The starting design is an antibody Fv that sits against several strands and a loop of a bacterial N-acetyltransferase.

Target: MCFIAEENERILGFACSFAYRGGGVFKDTLETSVYLDPESKGRGLGSRLYETLFNHLGNESIHRVVVGIALPNEGSVALHRKFGFEDIGIFDEYAFYKDKFRSSLWMQKKMG

Starting design: VH: EVQLQQSGAELVKPGASVKLSCTASGFNIMRTYLHWVKQRPEKGLEWIGRIRPVDSDTKYDPKFQDKATITADTSSNTAYLQLSSLTSEDTAVYYCAGLHGKYLAYWGQGTTLTVSS VL: DIQMTQSPASLSASVGETVTITCRASGNIGSYFAWYQQKQGKSPQLLVYNANKLADGVPSRFSGSGSGTQYSLKINSLQPEDFGSYYCQHVYNYPRTFGGGTKLEIK

In silico complex, binder last:
Amino acid sequence: MCFIAEENERILGFACSFAYRGGGVFKDTLETSVYLDPESKGRGLGSRLYETLFNHLGNESIHRVVVGIALPNEGSVALHRKFGFEDIGIFDEYAFYKDKFRSSLWMQKKMG
Amino acid sequence: EVQLQQSGAELVKPGASVKLSCTASGFNIMRTYLHWVKQRPEKGLEWIGRIRPVDSDTKYDPKFQDKATITADTSSNTAYLQLSSLTSEDTAVYYCAGLHGKYLAYWGQGTTLTVSS
Amino acid sequence: DIQMTQSPASLSASVGETVTITCRASGNIGSYFAWYQQKQGKSPQLLVYNANKLADGVPSRFSGSGSGTQYSLKINSLQPEDFGSYYCQHVYNYPRTFGGGTKLEIK
Repeated sequence: MCFIAEENERILGFACSFAYRGGGVFKDTLETSVYLDPESKGRGLGSRLYETLFNHLGNESIHRVVVGIALPNEGSVALHRKFGFEDIGIFDEYAFYKDKFRSSLWMQKKMG
Repeated sequence: EVQLQQSGAELVKPGASVKLSCTASGFNIMRTYLHWVKQRPEKGLEWIGRIRPVDSDTKYDPKFQDKATITADTSSNTAYLQLSSLTSEDTAVYYCAGLHGKYLAYWGQGTTLTVSS
Repeated sequence: DIQMTQSPASLSASVGETVTITCRASGNIGSYFAWYQQKQGKSPQLLVYNANKLADGVPSRFSGSGSGTQYSLKINSLQPEDFGSYYCQHVYNYPRTFGGGTKLEIK
């Protein structure tokens, strides 16, 4: 489930939902991802993408939504809080790329 | 630096299938489109098709609809071109290419496929 | 589907000459049009986009022109590094077809 903002095949941003850990016992939980092109950052695009995504998901029987946000990313954290996500915790320095260990903030939204 | 690194040369038998790869560095393939182009010896360029990896949307030239399958694995930042039921007509160099705007600005080095008959 | 008819198929010219390569689309493509250069043994490279815009690093002796169905690439004062093959492509819709190519050879 992806909603994509484009201009002449340049992707300005997207919001996607996908199965959390392949479904099974997690079938009622989705994970989401949001991307905004740096030159397309302005107030409103992330909110419009998430409005569209969550309006779509509101027609389904979804129980929880989770997201991992690579830190630092204050804009993404603020967007997710605006849409009702609450902080769950930080996976501290658990990923290694570009010569350093990276952290993520995990957040959860309760549906319905 | 943006780069597209393609898999090495392939020598295959008629009737077989092959899967060519194109790994991006310097950008995330989920944020753009990737195209595939065929060039037979001493022939011109032929557009095969393209993928939008974020949702796996594909388009093909009708000439390749039953020959080619384009896929992507976003976790490895890699696109694939699978060619089936190979014949001598499939002997060519295959390029992957990335967009700037609507135009093919970033090209891989090409993969030579030889179908021996 | 839109077909691209490129001419000439081959062209011999001397260093210092001016040459023109043409491409005709079978339908209006609204300047969604590019030229590519391919030197012997190398990958293609974007040369001109949007019909008349030079890609980064392309010398000003290259120029693209045209609109609608008729497009041209002009190379003023040909240099040794300009010899190779040239291809046009439309990007108006799908499929994104190429022209048949022009091989530019030293006379």

All structures and binding effects here are computed, not measured. Numbering runs sequentially along each chain.

Heavy-chain M30, R31, V54 and D55 cover a hydrophobic patch of target I4, F14 and Y35. Heavy-chain Y33 and R52 engage target E6, light-chain Y94 and R96 engage target E9, and heavy-chain K102 lies along target loop residues N8 and E9. Each variant is built on the best design so far, the incumbent, and compared with it.

Heavy-chain Y33 hydrogen-bonds to target E6, and heavy-chain R52 forms a salt bridge with it. Would Y33V+R52F hurt binding?

Prediction: No, likely no real effect, so the starting design stays. The antibody sits differently, however, with the phenylalanine against target K110 and the valine grazing target M111 and G112. The tie therefore says little about what the original site tolerates.

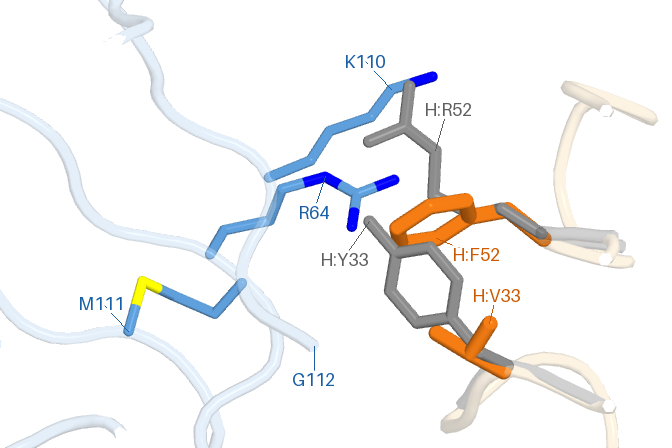
Heavy-chain Y33V+R52F near target K110, M111 and G112, with the old binder overlaid, old side chains gray, new ones orange and target residues blue. Throughout, dashed lines are the polar contacts of just the one model drawn; only those that persist from model to model count as bonds in the text.

Heavy-chain R31 rests on target Y35, and heavy-chain K102 on target N8 and E9. Is binding lower or higher after R31A+K102P?

Prediction: Higher, and this variant becomes the incumbent. Alanine and proline keep the same partners, so the contacts do not explain the gain. Shedding two flexible side chains or stiffening the binding loop may help, but neither replacement is tested alone.

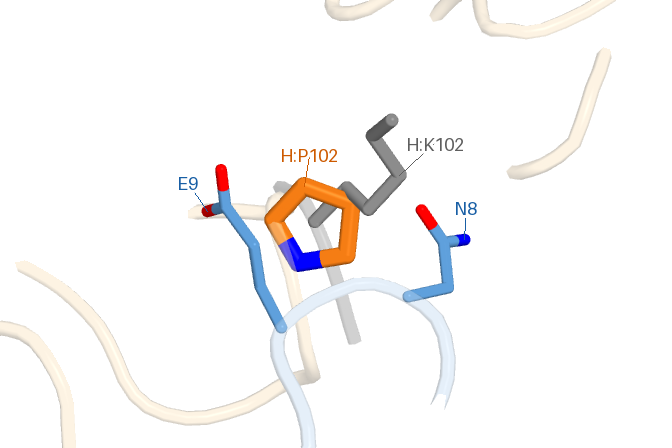
Heavy-chain K102P beside target N8 and E9.

Heavy-chain R52 lies across target I4 and I11 while pairing with E6, and light-chain R96 pairs with target E9. What does R52K+R96W do to binding?

Prediction: It severely impairs binding, and no reliable pose emerges. Lysine keeps the charge but lacks arginine's broad hydrogen-bonding group, while tryptophan is bulky and neutral, so the hold on both glutamates may suffer.

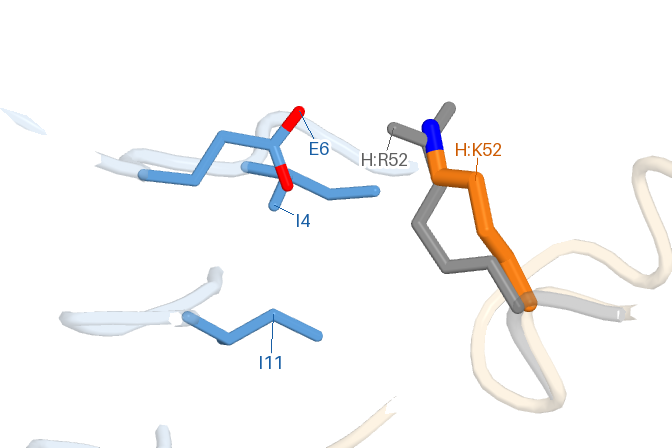
Heavy-chain R52K overlaid on the incumbent's pose, with target I4, E6 and I11.

Heavy-chain P102 sits against target N8 and E9, and light-chain Y32 just brushes N8. How does affinity change with P102F+Y32F?

Prediction: Affinity falls sharply, and the antibody cannot be placed with confidence. A large ring may fit poorly where compact proline sat, though the lost tyrosine hydroxyl could also matter.

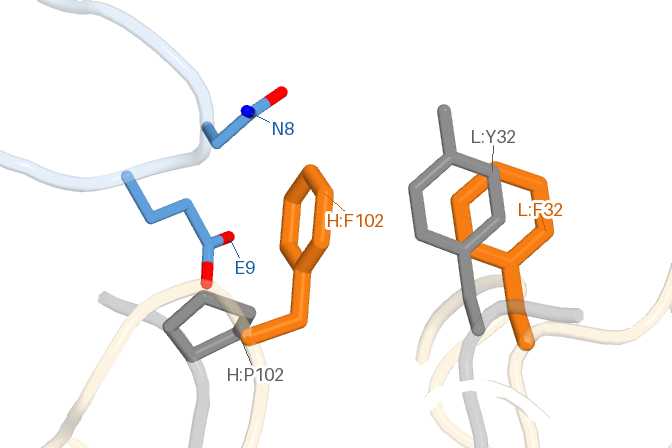
Heavy-chain P102F and light-chain Y32F with target N8 and E9.

In the incumbent, heavy-chain Y33 hydrogen-bonds to target E6 and touches target E9 and I11, while light-chain R96 salt-bridges E9. Does the Y33H+R96N variant bind more strongly?

Prediction: No, it appears to bind more weakly. Histidine keeps tyrosine's contacts and adds a hydrogen bond to the backbone of target E9, and light-chain Y94 now leans on that glutamate too. Asparagine, however, scarcely reaches it. Losing the salt bridge without a direct substitute at that position is the likelier cost.

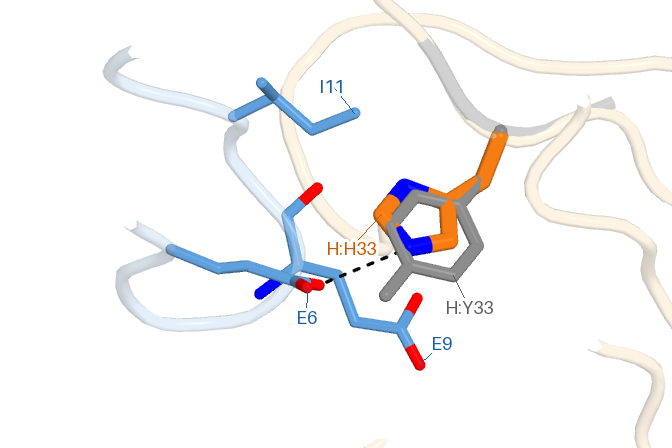
Heavy-chain Y33H with target E6, E9 and I11.

Heavy-chain G101 skims target N8, E9 and R10, and light-chain Y32 grazes N8. Should we expect G101H+Y32L to keep, gain or lose binding?

Prediction: Likely to lose a great deal. Histidine settles against target E9, while leucine finds no lasting partner. These modest contact changes do not account for so large a drop.

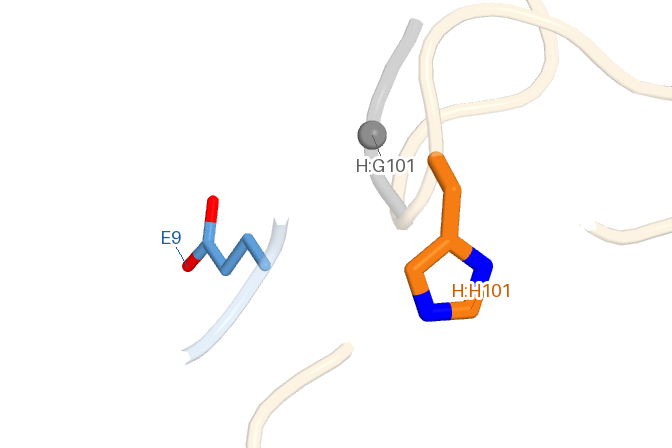
Heavy-chain G101H beside target E9, with the old binder overlaid.

Heavy-chain Y33 bonds to target E6, heavy-chain G101 lies close to the target loop, and light-chain R96 pairs with target E9. Would Y33Q+G101M+R96K hurt how the antibody sticks?

Prediction: Yes, badly, leaving no trustworthy pose. Glutamine can hydrogen-bond but lacks a flat ring to pack with, and lysine may not reproduce arginine's geometry. Methionine's share cannot be separated out.

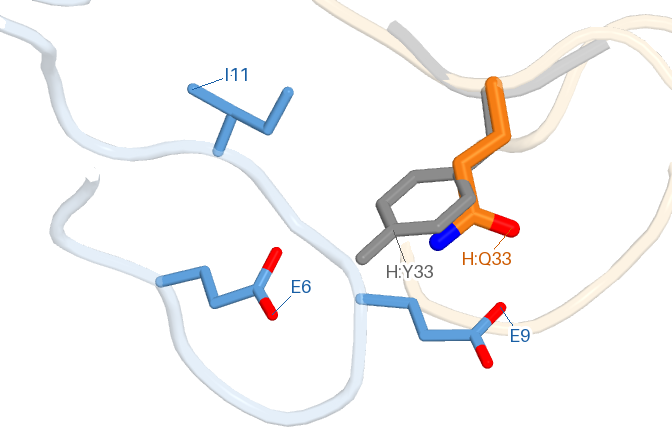
Heavy-chain Y33Q overlaid on the incumbent's pose, with target E6, E9 and I11.

Heavy-chain M30 touches target F14, heavy-chain P102 meets target N8 and E9, and light-chain R96 salt-bridges E9. Is binding lower or higher after M30F+P102L+R96K?

Prediction: Much lower, with the placement uncertain. Rigid phenylalanine may not mould to target F14 as methionine does, and leucine removes proline's backbone constraint. Light-chain R96K is again a suspect, but never appears alone.

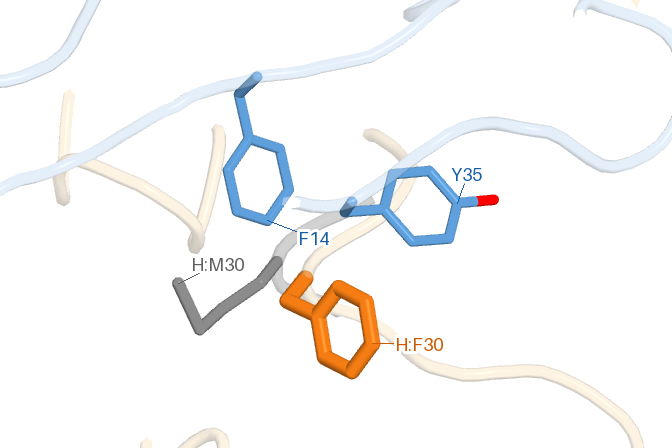
Heavy-chain M30F with target F14 and Y35.

Heavy-chain Y33 and R52 hold target E6, while heavy-chain D55 rests on target C2 and I4. What does Y33N+R52K+D55S do to binding?

Prediction: It greatly impairs binding, and no dependable pose is found. Every new side chain is shorter than the one it replaces, so similar polarity may be of little use without the reach.

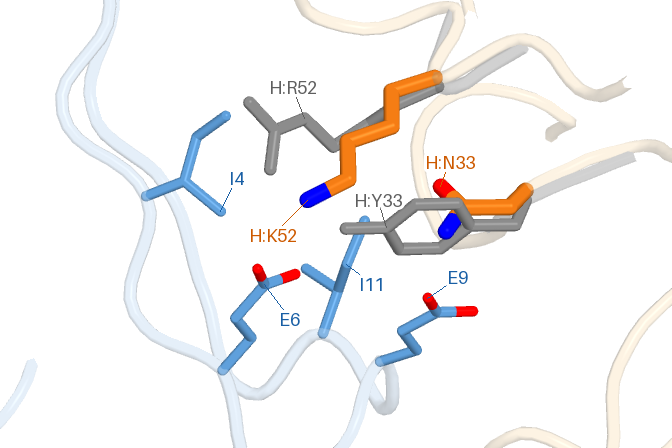
Heavy-chain Y33N+R52K overlaid on the incumbent's pose, with target I4, E6, E9 and I11.

Heavy-chain H35 and G101 both brush target E9, and heavy-chain R52 pairs with target E6. How does affinity respond to H35K+R52D+G101I?

Prediction: Affinity falls steeply, with no clear pose. Aspartate puts a negative charge where a positive one faced target E6, so repulsion is a plausible cause, although the other replacements may contribute.

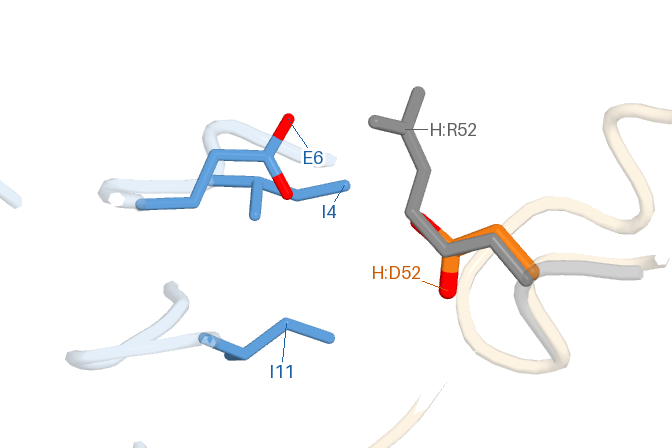
Heavy-chain R52D overlaid on the incumbent's pose, with target I4, E6 and I11.

Heavy-chain Y33 spans target E6, E9 and I11, while heavy-chain G101 and light-chain Y32 lightly touch target N8. Does Y33T+G101W+Y32W bind more strongly?

Prediction: No, it appears far weaker, and its position is unresolved. Threonine probably falls short of target E6, and two tryptophans may crowd the target loop.

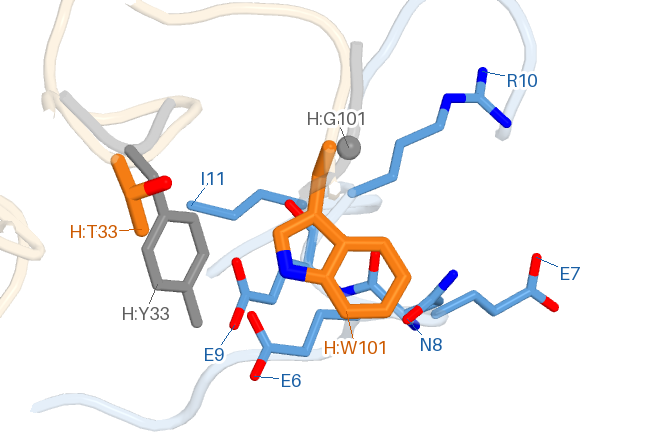
Heavy-chain Y33T+G101W overlaid on the incumbent's pose, with target residues E6 through I11.

Heavy-chain R52 and light-chain R96 salt-bridge target E6 and E9 respectively, and heavy-chain V54 nestles against target I4 and F14. Would you expect R52Q+V54Y+R96Y to keep, gain or lose binding?

Prediction: Likely to lose heavily, with no convincing pose. Neither salt bridge can form, and tyrosine may be too large for valine's place. The result does not show that each replacement is harmful.

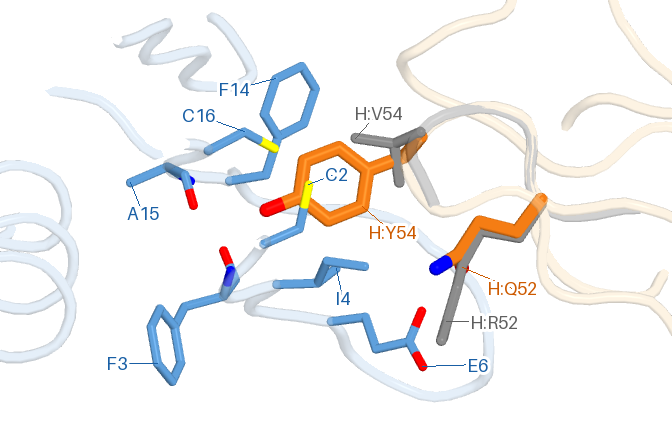
Heavy-chain R52Q+V54Y overlaid on the incumbent's pose, with target I4, E6 and F14.

Heavy-chain A31 touches target Y35, heavy-chain Y33 bonds to target E6, and heavy-chain G101 skirts the target loop. Would A31T+Y33W+G101Y hurt binding?

Prediction: Yes, severely, and the contacts cannot be read reliably. All three side chains grow, which may cause crowding, and tryptophan, though aromatic, lacks tyrosine's hydroxyl for target E6.

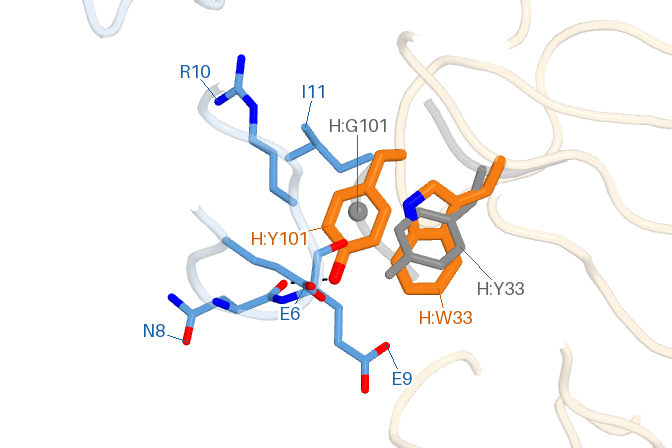
Heavy-chain Y33W+G101Y with target E6, N8, E9, R10 and I11.

Heavy-chain Y33 and R52 share target E6 and I11. Is binding lower or higher after Y33K+R52F?

Prediction: Far lower, without a settled pose. Lysine might seem to restore the charge lost with arginine, but charge at a different position apparently cannot stand in for the original pair's shape and hydrogen bonding.

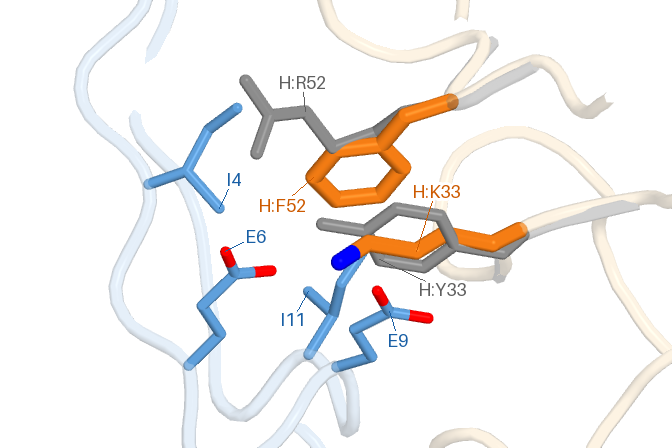
Heavy-chain Y33K+R52F overlaid on the incumbent's pose, with target I4, E6, E9 and I11.

Heavy-chain G101 only skims the target loop, heavy-chain P102 rests on target N8 and E9, and light-chain R96 salt-bridges E9. What does G101E+P102R+R96Y do to binding?

Prediction: It enhances binding, making this the new incumbent. Heavy-chain E101 packs against target N8. Heavy-chain R102 keeps proline's contacts and adds hydrogen bonding to N8, including a backbone-to-backbone bond. Light-chain Y96 both hydrogen-bonds to target E9 and lies against it. A closer fit around the loop plausibly outweighs the lost salt bridge, though no single replacement can take the credit.

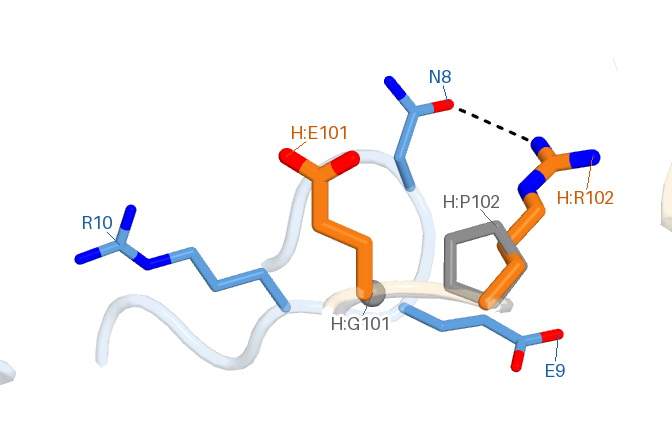
Heavy-chain G101E+P102R with target N8, E9 and R10.

This variant is the best overall. Relative to the start it carries heavy-chain R31A+G101E+K102R and light-chain R96Y. It is predicted to bind far better than the starting design, with moderate confidence in the modelled interface.

Final design: VH: EVQLQQSGAELVKPGASVKLSCTASGFNIMATYLHWVKQRPEKGLEWIGRIRPVDSDTKYDPKFQDKATITADTSSNTAYLQLSSLTSEDTAVYYCAGLHERYLAYWGQGTTLTVSS VL: DIQMTQSPASLSASVGETVTITCRASGNIGSYFAWYQQKQGKSPQLLVYNANKLADGVPSRFSGSGSGTQYSLKINSLQPEDFGSYYCQHVYNYPYTFGGGTKLEIK

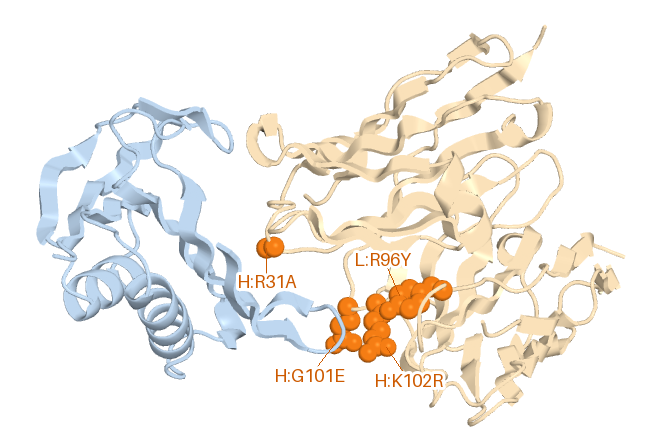
The final complex, with the target pale blue, the binder pale orange and side chains that differ from the start as orange spheres.

What, then, does this target want? At target E6, the predictions favor heavy-chain Y33 and R52, which supply a hydrogen bond and a salt bridge while covering nearby isoleucines. Every variant that alters either fares worse, apart from one tie in a different pose, though these replacements always come with others. On the hydrophobic patch, the favored design keeps heavy-chain M30 and V54 against target F14, heavy-chain V54 and D55 against target I4, and a small heavy-chain A31 against target Y35.

Around target N8 and E9, the predictions favor residues that pack closely and can hydrogen-bond: heavy-chain E101 and R102 with light-chain Y94 and Y96. In that combination, target E9 needs no salt bridge. The combinations to avoid are those that disturb the pair at target E6, leave light-chain position 96 too short to engage E9, or put bulky hydrophobic side chains at heavy-chain positions 101 and 102.